The target is an HPt domain-containing protein from Cytophagales.

Target sequence: MYQLISPQTIIQYFGDDDEEMLREMIQIIIDTNLHDLKQLKQYYDNEEYAVIKKKCHKAKPSMSYVGAMKTRKLLEEIEGNLENSFDTYQELLRQIDIIEQELKNFLKSI

Starting nanobody, numbered sequentially rather than by an antibody scheme: QVQLVESGGGLVQAEGSLRLSCLVSGDTFDGFIFGWYRQAPGKQREFVARIFMDFLTNYADSVRGRFTISKDNSKKTLYLQMGSLQPEDTAVYYCRLIDGDDYWGQGTQVTVSS

Backbone model:
Amino acid sequence: MYQLISPQTIIQYFGDDDEEMLREMIQIIIDTNLHDLKQLKQYYDNEEYAVIKKKCHKAKPSMSYVGAMKTRKLLEEIEGNLENSFDTYQELLRQIDIIEQELKNFLKSI
Amino acid sequence: QVQLVESGGGLVQAEGSLRLSCLVSGDTFDGFIFGWYRQAPGKQREFVARIFMDFLTNYADSVRGRFTISKDNSKKTLYLQMGSLQPEDTAVYYCRLIDGDDYWGQGTQVTVSS
Repeated sequence: MYQLISPQTIIQYFGDDDEEMLREMIQIIIDTNLHDLKQLKQYYDNEEYAVIKKKCHKAKPSMSYVGAMKTRKLLEEIEGNLENSFDTYQELLRQIDIIEQELKNFLKSI
Repeated sequence: QVQLVESGGGLVQAEGSLRLSCLVSGDTFDGFIFGWYRQAPGKQREFVARIFMDFLTNYADSVRGRFTISKDNSKKTLYLQMGSLQPEDTAVYYCRLIDGDDYWGQGTQVTVSS
């Protein structure tokens, strides 16, 4: 049922933790990395590429931890060509909306 | 290219303390899952401690309250402060970094004598 995240990967990385800790780590990813990525348009508008780079960079490991390797690839593309990355960012937005919903569904399933 | 090098192991008496270090060479040091694992002779490698995003820590029940994991981002170094050491803590201790790939150090021996 999951298109972008991998429950198997999440359990591989977080399976040493109890359920409460797993929930907290997933919620932190949602509230920080995903939230920040949704708010980058203003930085594109103001050509503040250093902020965009920092936010994308900080989100890359979290995408790996939840198995969202396609989305990690988009973050790498944005970091590699910041000034020409707005179209890639729009695709990133579509994917992080899906990832957030999938993570919430995963949290309900456990 | 990421390399992890542990140090700080050695021989210590029961109830003693040691501080292990793991120097990380390579890319950035923030936003990763870092951990310590250990392997006693004849046993499987087991989880000891993990730090997530510089602050969220977790510990195996056997070490909770005695061991503390921490990071110094300016030195790119992960630490394990081990207190109240017991003979059953004797093992090779490994540093681990996870970022889509799984990186392990070579390990450092900790031996706790009674």

All structures and binding outcomes here were computed, and none was measured.

## Mutant 1

The starting binder received p.Arg50Asp+p.Asn58Ala, and predicted binding declined sharply. In CDR2, Arg50 had formed a salt bridge with target Asp17 and lain against Met25, while Asn58 had hydrogen-bonded to the same aspartate. The mutant could not be placed reliably. Removing both partners of Asp17 and bringing a negative charge near it probably cost the fit. The starting design remained the template.

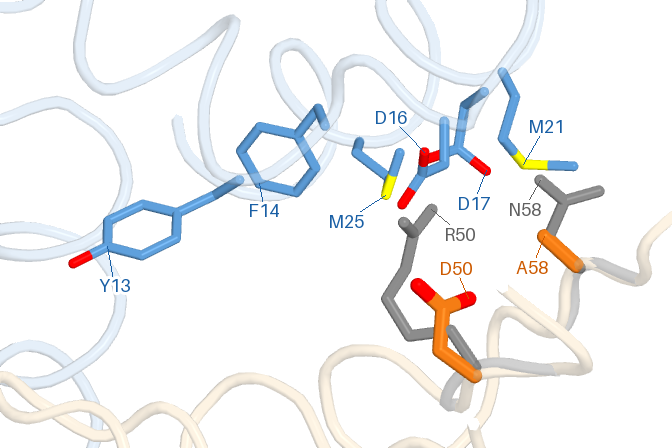
p.Arg50Asp+p.Asn58Ala laid onto the earlier pose near target Asp16, Asp17 and Met25, with old side chains gray, new ones orange and target residues blue. These views use one predicted model apiece and draw its polar contacts as dashes; the text counts only contacts that most of the models share.

## Mutant 2

With p.Gly31His+p.Arg50Phe, the binder was predicted to grip the target worse. Gly31 in CDR1 had only grazed target Pro61 and Tyr65, and no dependable pose emerged for the mutant. Phenylalanine cannot replace arginine's salt bridge to target Asp17, a plausible cause, although the added bulk at 31 may also have mattered.

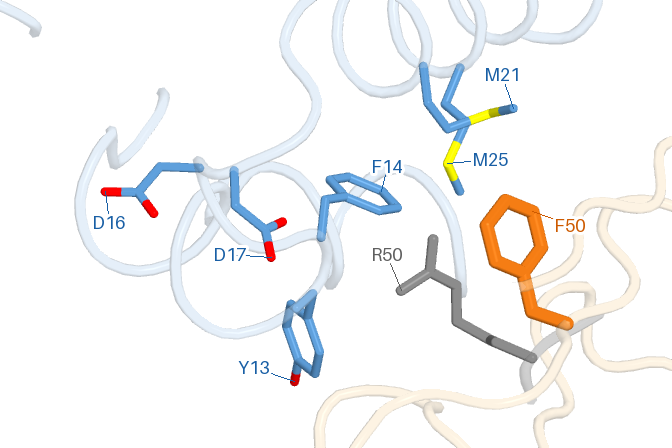
p.Arg50Phe near target Phe14, Asp17 and Met25.

## Mutant 3

Carrying p.Gly31Asp+p.Ile98Gln, the nanobody was modelled as a stronger binder than the template. Asp31 formed a salt bridge with target Lys58, which glycine could not offer. In CDR3, Gln98 kept isoleucine's packing against target Tyr13 and its backbone hydrogen bond to Tyr65, but no longer packed against the latter. Framework Tyr37 lost its hydrogen bond to target Asp16. The new charge pair was a likely contributor, though it was not tested alone. Both swaps entered the template.

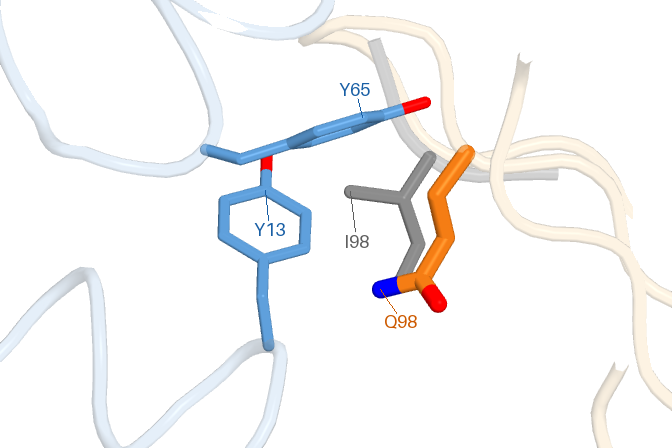
p.Ile98Gln beside target Tyr13 and Tyr65.

## Mutant 4

Following p.Phe32Gln+p.Leu56Arg, the binder was expected to bind much more weakly. Phe32 in CDR1 had rested on target Pro61, and Leu56 in CDR2 on the helical surface of target Met21, Glu24, Met25 and Ile28. The mutant's placement was uncertain. Both swaps put polar groups against largely greasy surfaces, which probably suited them poorly.

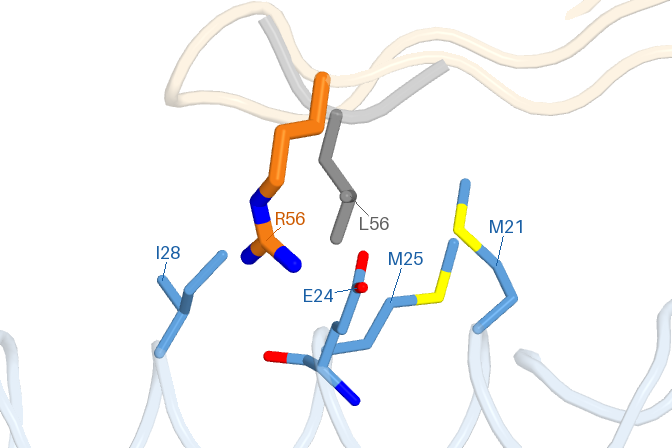
p.Leu56Arg laid onto the earlier pose beside target Met21, Glu24, Met25 and Ile28.

## Mutant 5

The p.Ile33Lys+p.Met53Tyr variant was predicted to associate less readily than the template. Ile33 in CDR1 had nestled against target Tyr13, Phe14 and Tyr65. Lysine kept the Phe14 contact and the backbone bond to Tyr65, but traded the tyrosine packing for a salt bridge to Asp17 and a hydrogen bond to the Tyr13 backbone. Tyr53 in CDR2 stayed on target Ile28 and added a hydrogen bond to target Asn33, while binder Phe52 left target Ile29. The polar gains apparently did not repay the lost packing.

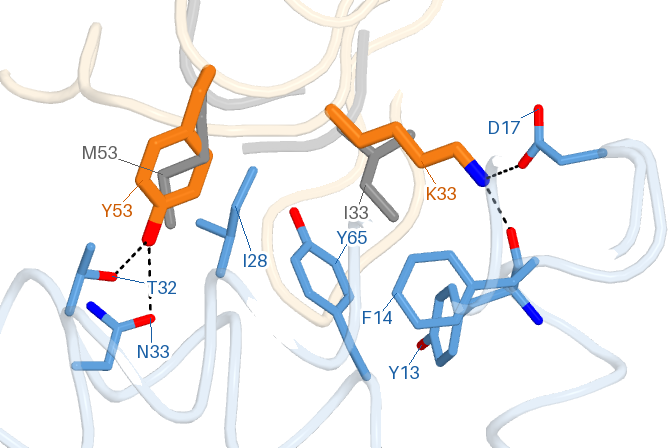
p.Ile33Lys+p.Met53Tyr among target Tyr13, Phe14, Asp17, Ile28, Asn33 and Tyr65.

## Mutant 6

The computed outcome of p.Phe52His+p.Gln98Phe for target engagement was a large loss. Phe52 in CDR2 had sat among target Met25, Ile29 and Tyr65, and Gln98 against target Tyr13. No trustworthy pose resulted. The smaller, more polar histidine may have filled its hydrophobic site badly, or a ring at 98 may have crowded the tyrosines.

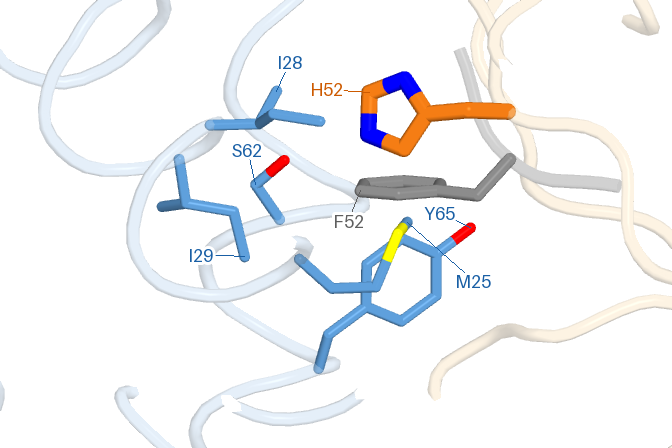
p.Phe52His near target Met25, Ile29 and Tyr65.

## Mutant 7

The template received p.Phe32Leu+p.Leu56Phe, and predicted binding improved greatly. Leu32 still rested on target Pro61, and Phe56 covered target Met21, Glu24, Met25 and Ile28 as leucine had. Binder Phe52 exchanged target Ile29 for Phe14, while Asp30 lost a hydrogen bond to target His57 and Asn58 came off target Met21. These contacts did not explain so large a gain, though a broad ring may fit the methionines more snugly. Both swaps were carried forward.

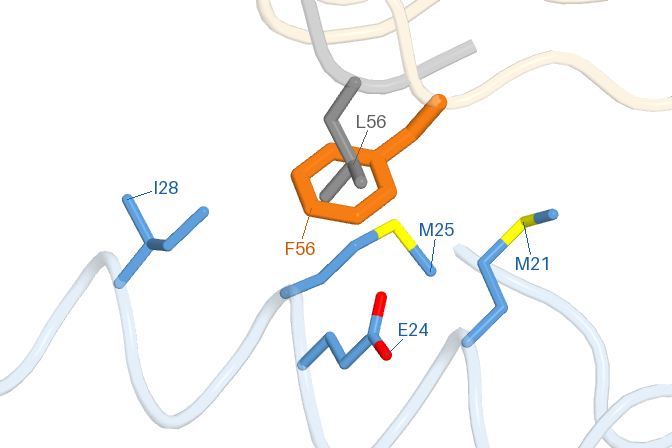
p.Leu56Phe against target Met21, Glu24, Met25 and Ile28.

## Mutant 8

With p.Asp31Ser+p.Asp99Tyr, the modelled grip on the target was far worse. Asp31 had paired with target Lys58, and Asp99 in CDR3 had touched target Pro61 while its backbone bonded to Arg72. The mutant found no convincing pose. Stripping both acids from beside this basic stretch of the target was a likely reason, perhaps compounded by tyrosine's bulk.

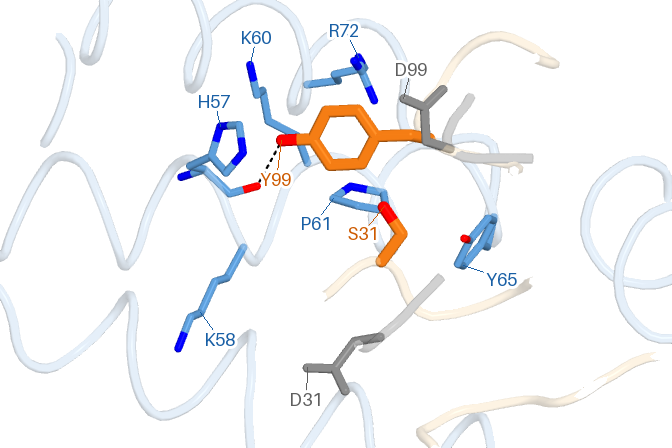
p.Asp31Ser+p.Asp99Tyr near target Lys58, Pro61 and Arg72.

## Mutant 9

Carrying p.Phe52Tyr+p.Asn58Lys, the nanobody was predicted to be a stronger binder than the template. Tyr52 preserved phenylalanine's packing against target Phe14, Met25 and Tyr65. Binder Asn58 had by now only brushed target Asp17, whereas the longer, positive lysine formed a salt bridge with it. That was the visible gain, though a contribution from tyrosine could not be excluded. This mutant became the template.

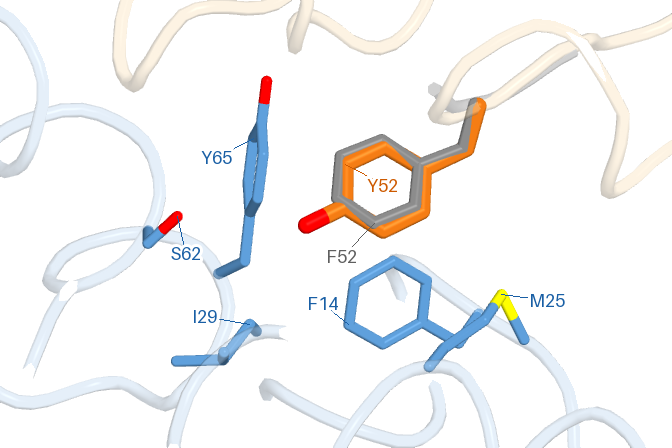
p.Phe52Tyr among target Phe14, Met25 and Tyr65.

## Mutant 10

Following p.Leu32Phe+p.Ile33Val, computed binding was much weaker. Phe32 still met target Pro61. The shorter Val33 retained target Phe14 and Tyr65 but no longer reached Tyr13. Binder Asp99 came off Pro61, and Arg50 lost a hydrogen bond that it made in the template to the backbone of target Phe14. Valine may have underfilled the aromatic site, or the restored ring at 32 may have displaced its neighbours.

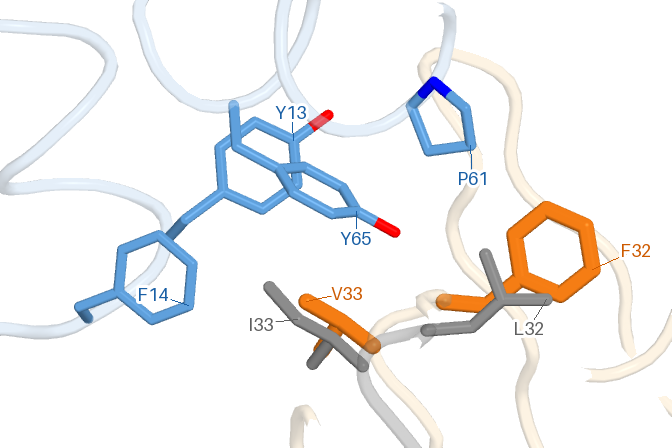
p.Leu32Phe+p.Ile33Val beside target Tyr13, Phe14, Pro61 and Tyr65.

## Mutant 11

The p.Phe56Lys+p.Gln98Ile variant was expected to associate far less readily than the template. Lys56 gained a salt bridge to target Glu24 and kept Met21, but gave up Met25 and Ile28. Ile98 made the same contacts as glutamine. Nearby, binder Tyr52 moved from target Tyr65 toward Tyr13 and Met21, Phe55 left target Ile28, and Arg50 lost its bond to the target backbone. The salt bridge seemed a poor substitute for hydrophobic cover.

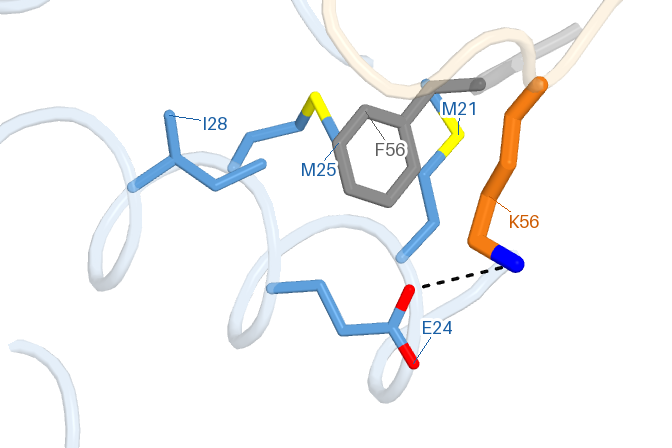
p.Phe56Lys beside target Met21, Glu24, Met25 and Ile28.

## Mutant 12

The predicted outcome of p.Asp31Ile+p.Gln98Ile for engagement was a large loss. Ile31 forfeited the salt bridge to target Lys58 and scarcely reached Pro61 and Tyr65, while Ile98 again reproduced glutamine's contacts. The binder shifted, separating Tyr52 from target Tyr65, Phe56 from target Ile28 and Arg50 from the target backbone. Asp31 may have anchored the pose, though the swap at 98 could have shared the blame.

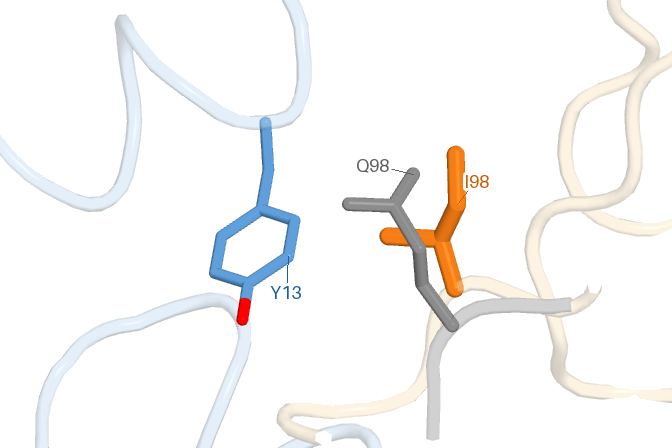
p.Gln98Ile beside target Tyr13.

## Mutant 13

The template received p.Leu32Ala+p.Tyr52Asn, and modelled binding fell steeply. Leu32 had covered target Pro61, and Tyr52 had bridged target Phe14, Met25 and Tyr65. The complex could no longer be modelled with confidence. Both replacements were smaller and probably left hydrophobic surface unfilled.

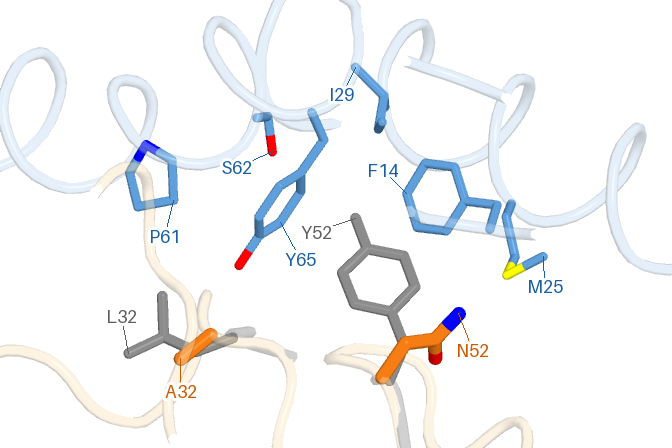
p.Leu32Ala+p.Tyr52Asn laid onto the earlier pose near target Phe14, Met25, Pro61 and Tyr65.

## Mutant 14

With p.Met53Arg+p.Thr57Ser, the predicted grip stayed about the same. Arg53 kept methionine's contact with target Ile28, added Met25, and hydrogen-bonded to target Thr32, Asn33 and Ser62. Ser57 in CDR2 lost threonine's marginal contact with target Met21. Binder Tyr52 moved off target Tyr65, Phe56 off target Ile28 and Arg50 off the target backbone, which may have cancelled the gains. The template was kept.

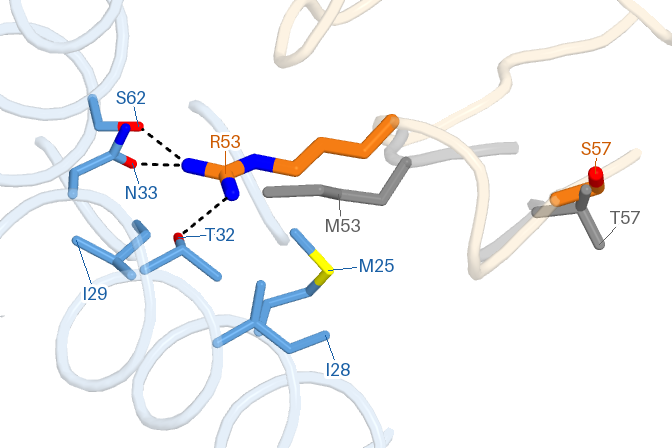
p.Met53Arg+p.Thr57Ser with target Met25, Ile28, Thr32, Asn33 and Ser62.

## Mutant 15

Carrying p.Thr28Ile+p.Phe56Asp, the nanobody was computed to be a far weaker binder than the template. In CDR1, Thr28 had touched target His57, but isoleucine found no lasting partner. Asp56 kept target Met21 and Met25 while losing Glu24 and Ile28, and Arg50 again lost its bond to the target backbone. A short acid probably covered this patch poorly and may have been repelled by Glu24.

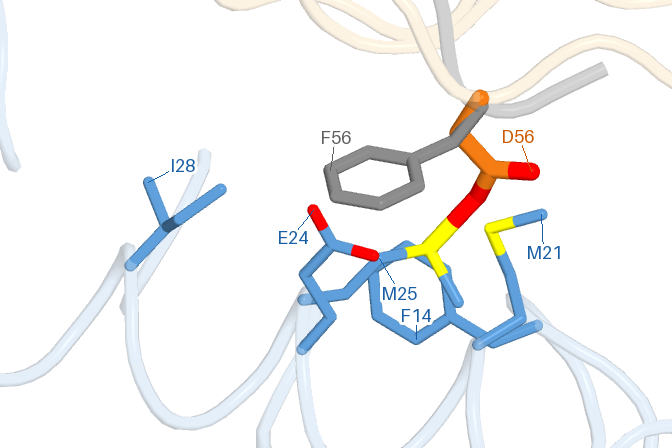
p.Phe56Asp near target Met21, Glu24, Met25 and Ile28.

## Mutant 16

Following p.Phe56Leu+p.Asp99Gly, the binder was predicted to bind much more weakly. Leu56 reached only target Met25 and Ile28. Gly99 lost aspartate's contacts with target Pro61 and Arg72 and merely skimmed Tyr13. The pose moved, breaking the salt bridges of binder Asp31 and Lys58, although Arg50 exchanged its bond to the target backbone for a salt bridge with target Asp17. Reduced packing or a more flexible CDR3 could have caused the slip.

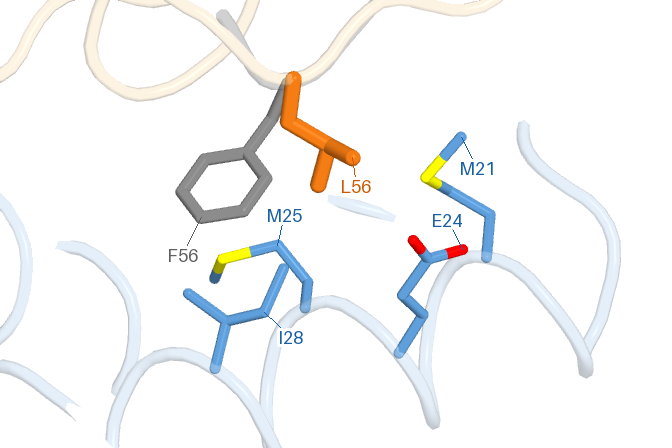
p.Phe56Leu beside target Met21, Glu24, Met25 and Ile28, with the old binder laid onto the new pose.

## Mutant 17

The p.Ile33Leu+p.Phe56Lys variant was modelled as associating less readily than the template. Leu33 matched isoleucine's contacts with target Tyr13, Phe14 and Tyr65. As in mutant 11, Lys56 paired with target Glu24 but abandoned Met25 and Ile28, and binder Arg50, Tyr52 and Phe55 lost the same contacts as there. That repetition pointed to lysine as the likelier cause.

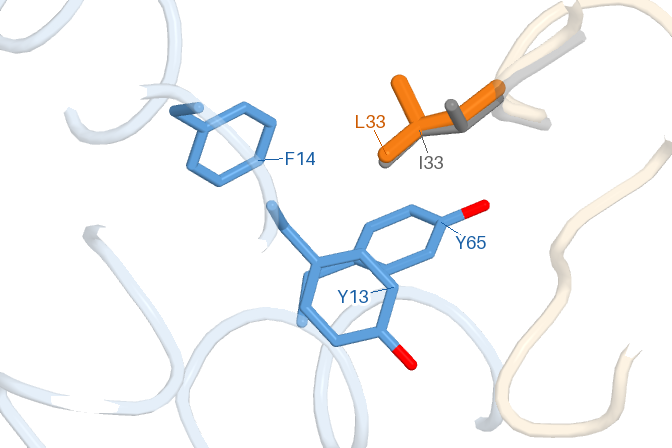
p.Ile33Leu among target Tyr13, Phe14 and Tyr65.

## Mutant 18

The expected outcome of p.Ile33Arg+p.Phe55His for engagement was a large loss. Arg33 held on to target Tyr13 and Tyr65 and added a hydrogen bond to the Tyr13 backbone, but lost Phe14. In CDR2, His55 did not sustain phenylalanine's contact with target Ile28. Once more, a new polar bond apparently failed to make up for hydrophobic packing.

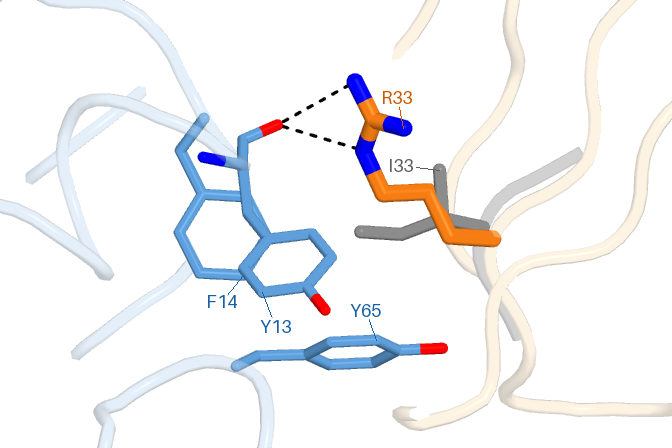
p.Ile33Arg among target Tyr13, Phe14 and Tyr65.

## The final design and the target's preferences

The best design was mutant 9, which carried p.Gly31Asp+p.Phe32Leu+p.Phe52Tyr+p.Leu56Phe+p.Asn58Lys+p.Ile98Gln. Its interface was modelled with confidence, and it was predicted to bind far better than the starting nanobody.

Final sequence: QVQLVESGGGLVQAEGSLRLSCLVSGDTFDDLIFGWYRQAPGKQREFVARIYMDFFTKYADSVRGRFTISKDNSKKTLYLQMGSLQPEDTAVYYCRLQDGDDYWGQGTQVTVSS

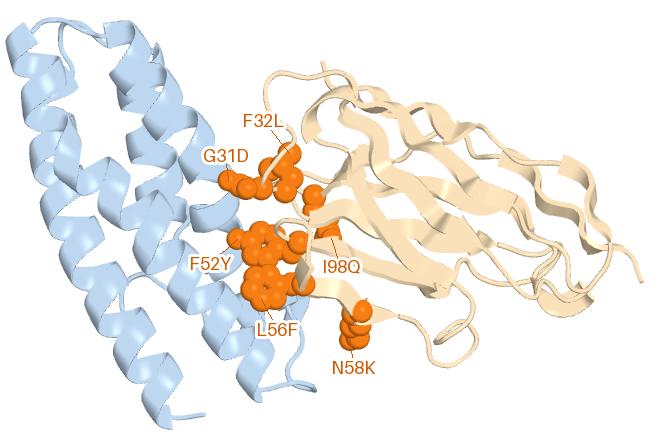
The final complex, with the target pale blue, the binder pale orange and side chains that differ from the start as orange spheres.

Because swaps came in pairs, preferences at single positions remained inferences. The predictions favored a well-filled hydrophobic core: isoleucine at binder position 33 against target Tyr13, Phe14 and Tyr65, a large aromatic at 52 against Phe14, Met25 and Tyr65, and phenylalanine at 56 across Met21, Glu24, Met25 and Ile28. Leucine at 32 covered target Pro61, and phenylalanine at 55 covered target Ile28. Position 53 appeared more tolerant, accepting arginine without a net change.

Around that core, the predictions favored complementary charges, with binder Asp31 facing target Lys58 and binder Lys58 facing target Asp17. They also favored keeping Arg50 by the backbone of target Phe14, and Gln98 and Asp99, whose backbones bonded to target Tyr65 and Arg72. They disfavored removing the charges at 31, 50 or 99, shrinking the core side chains, and placing charged residues at 33 or 56, even where those made new salt bridges.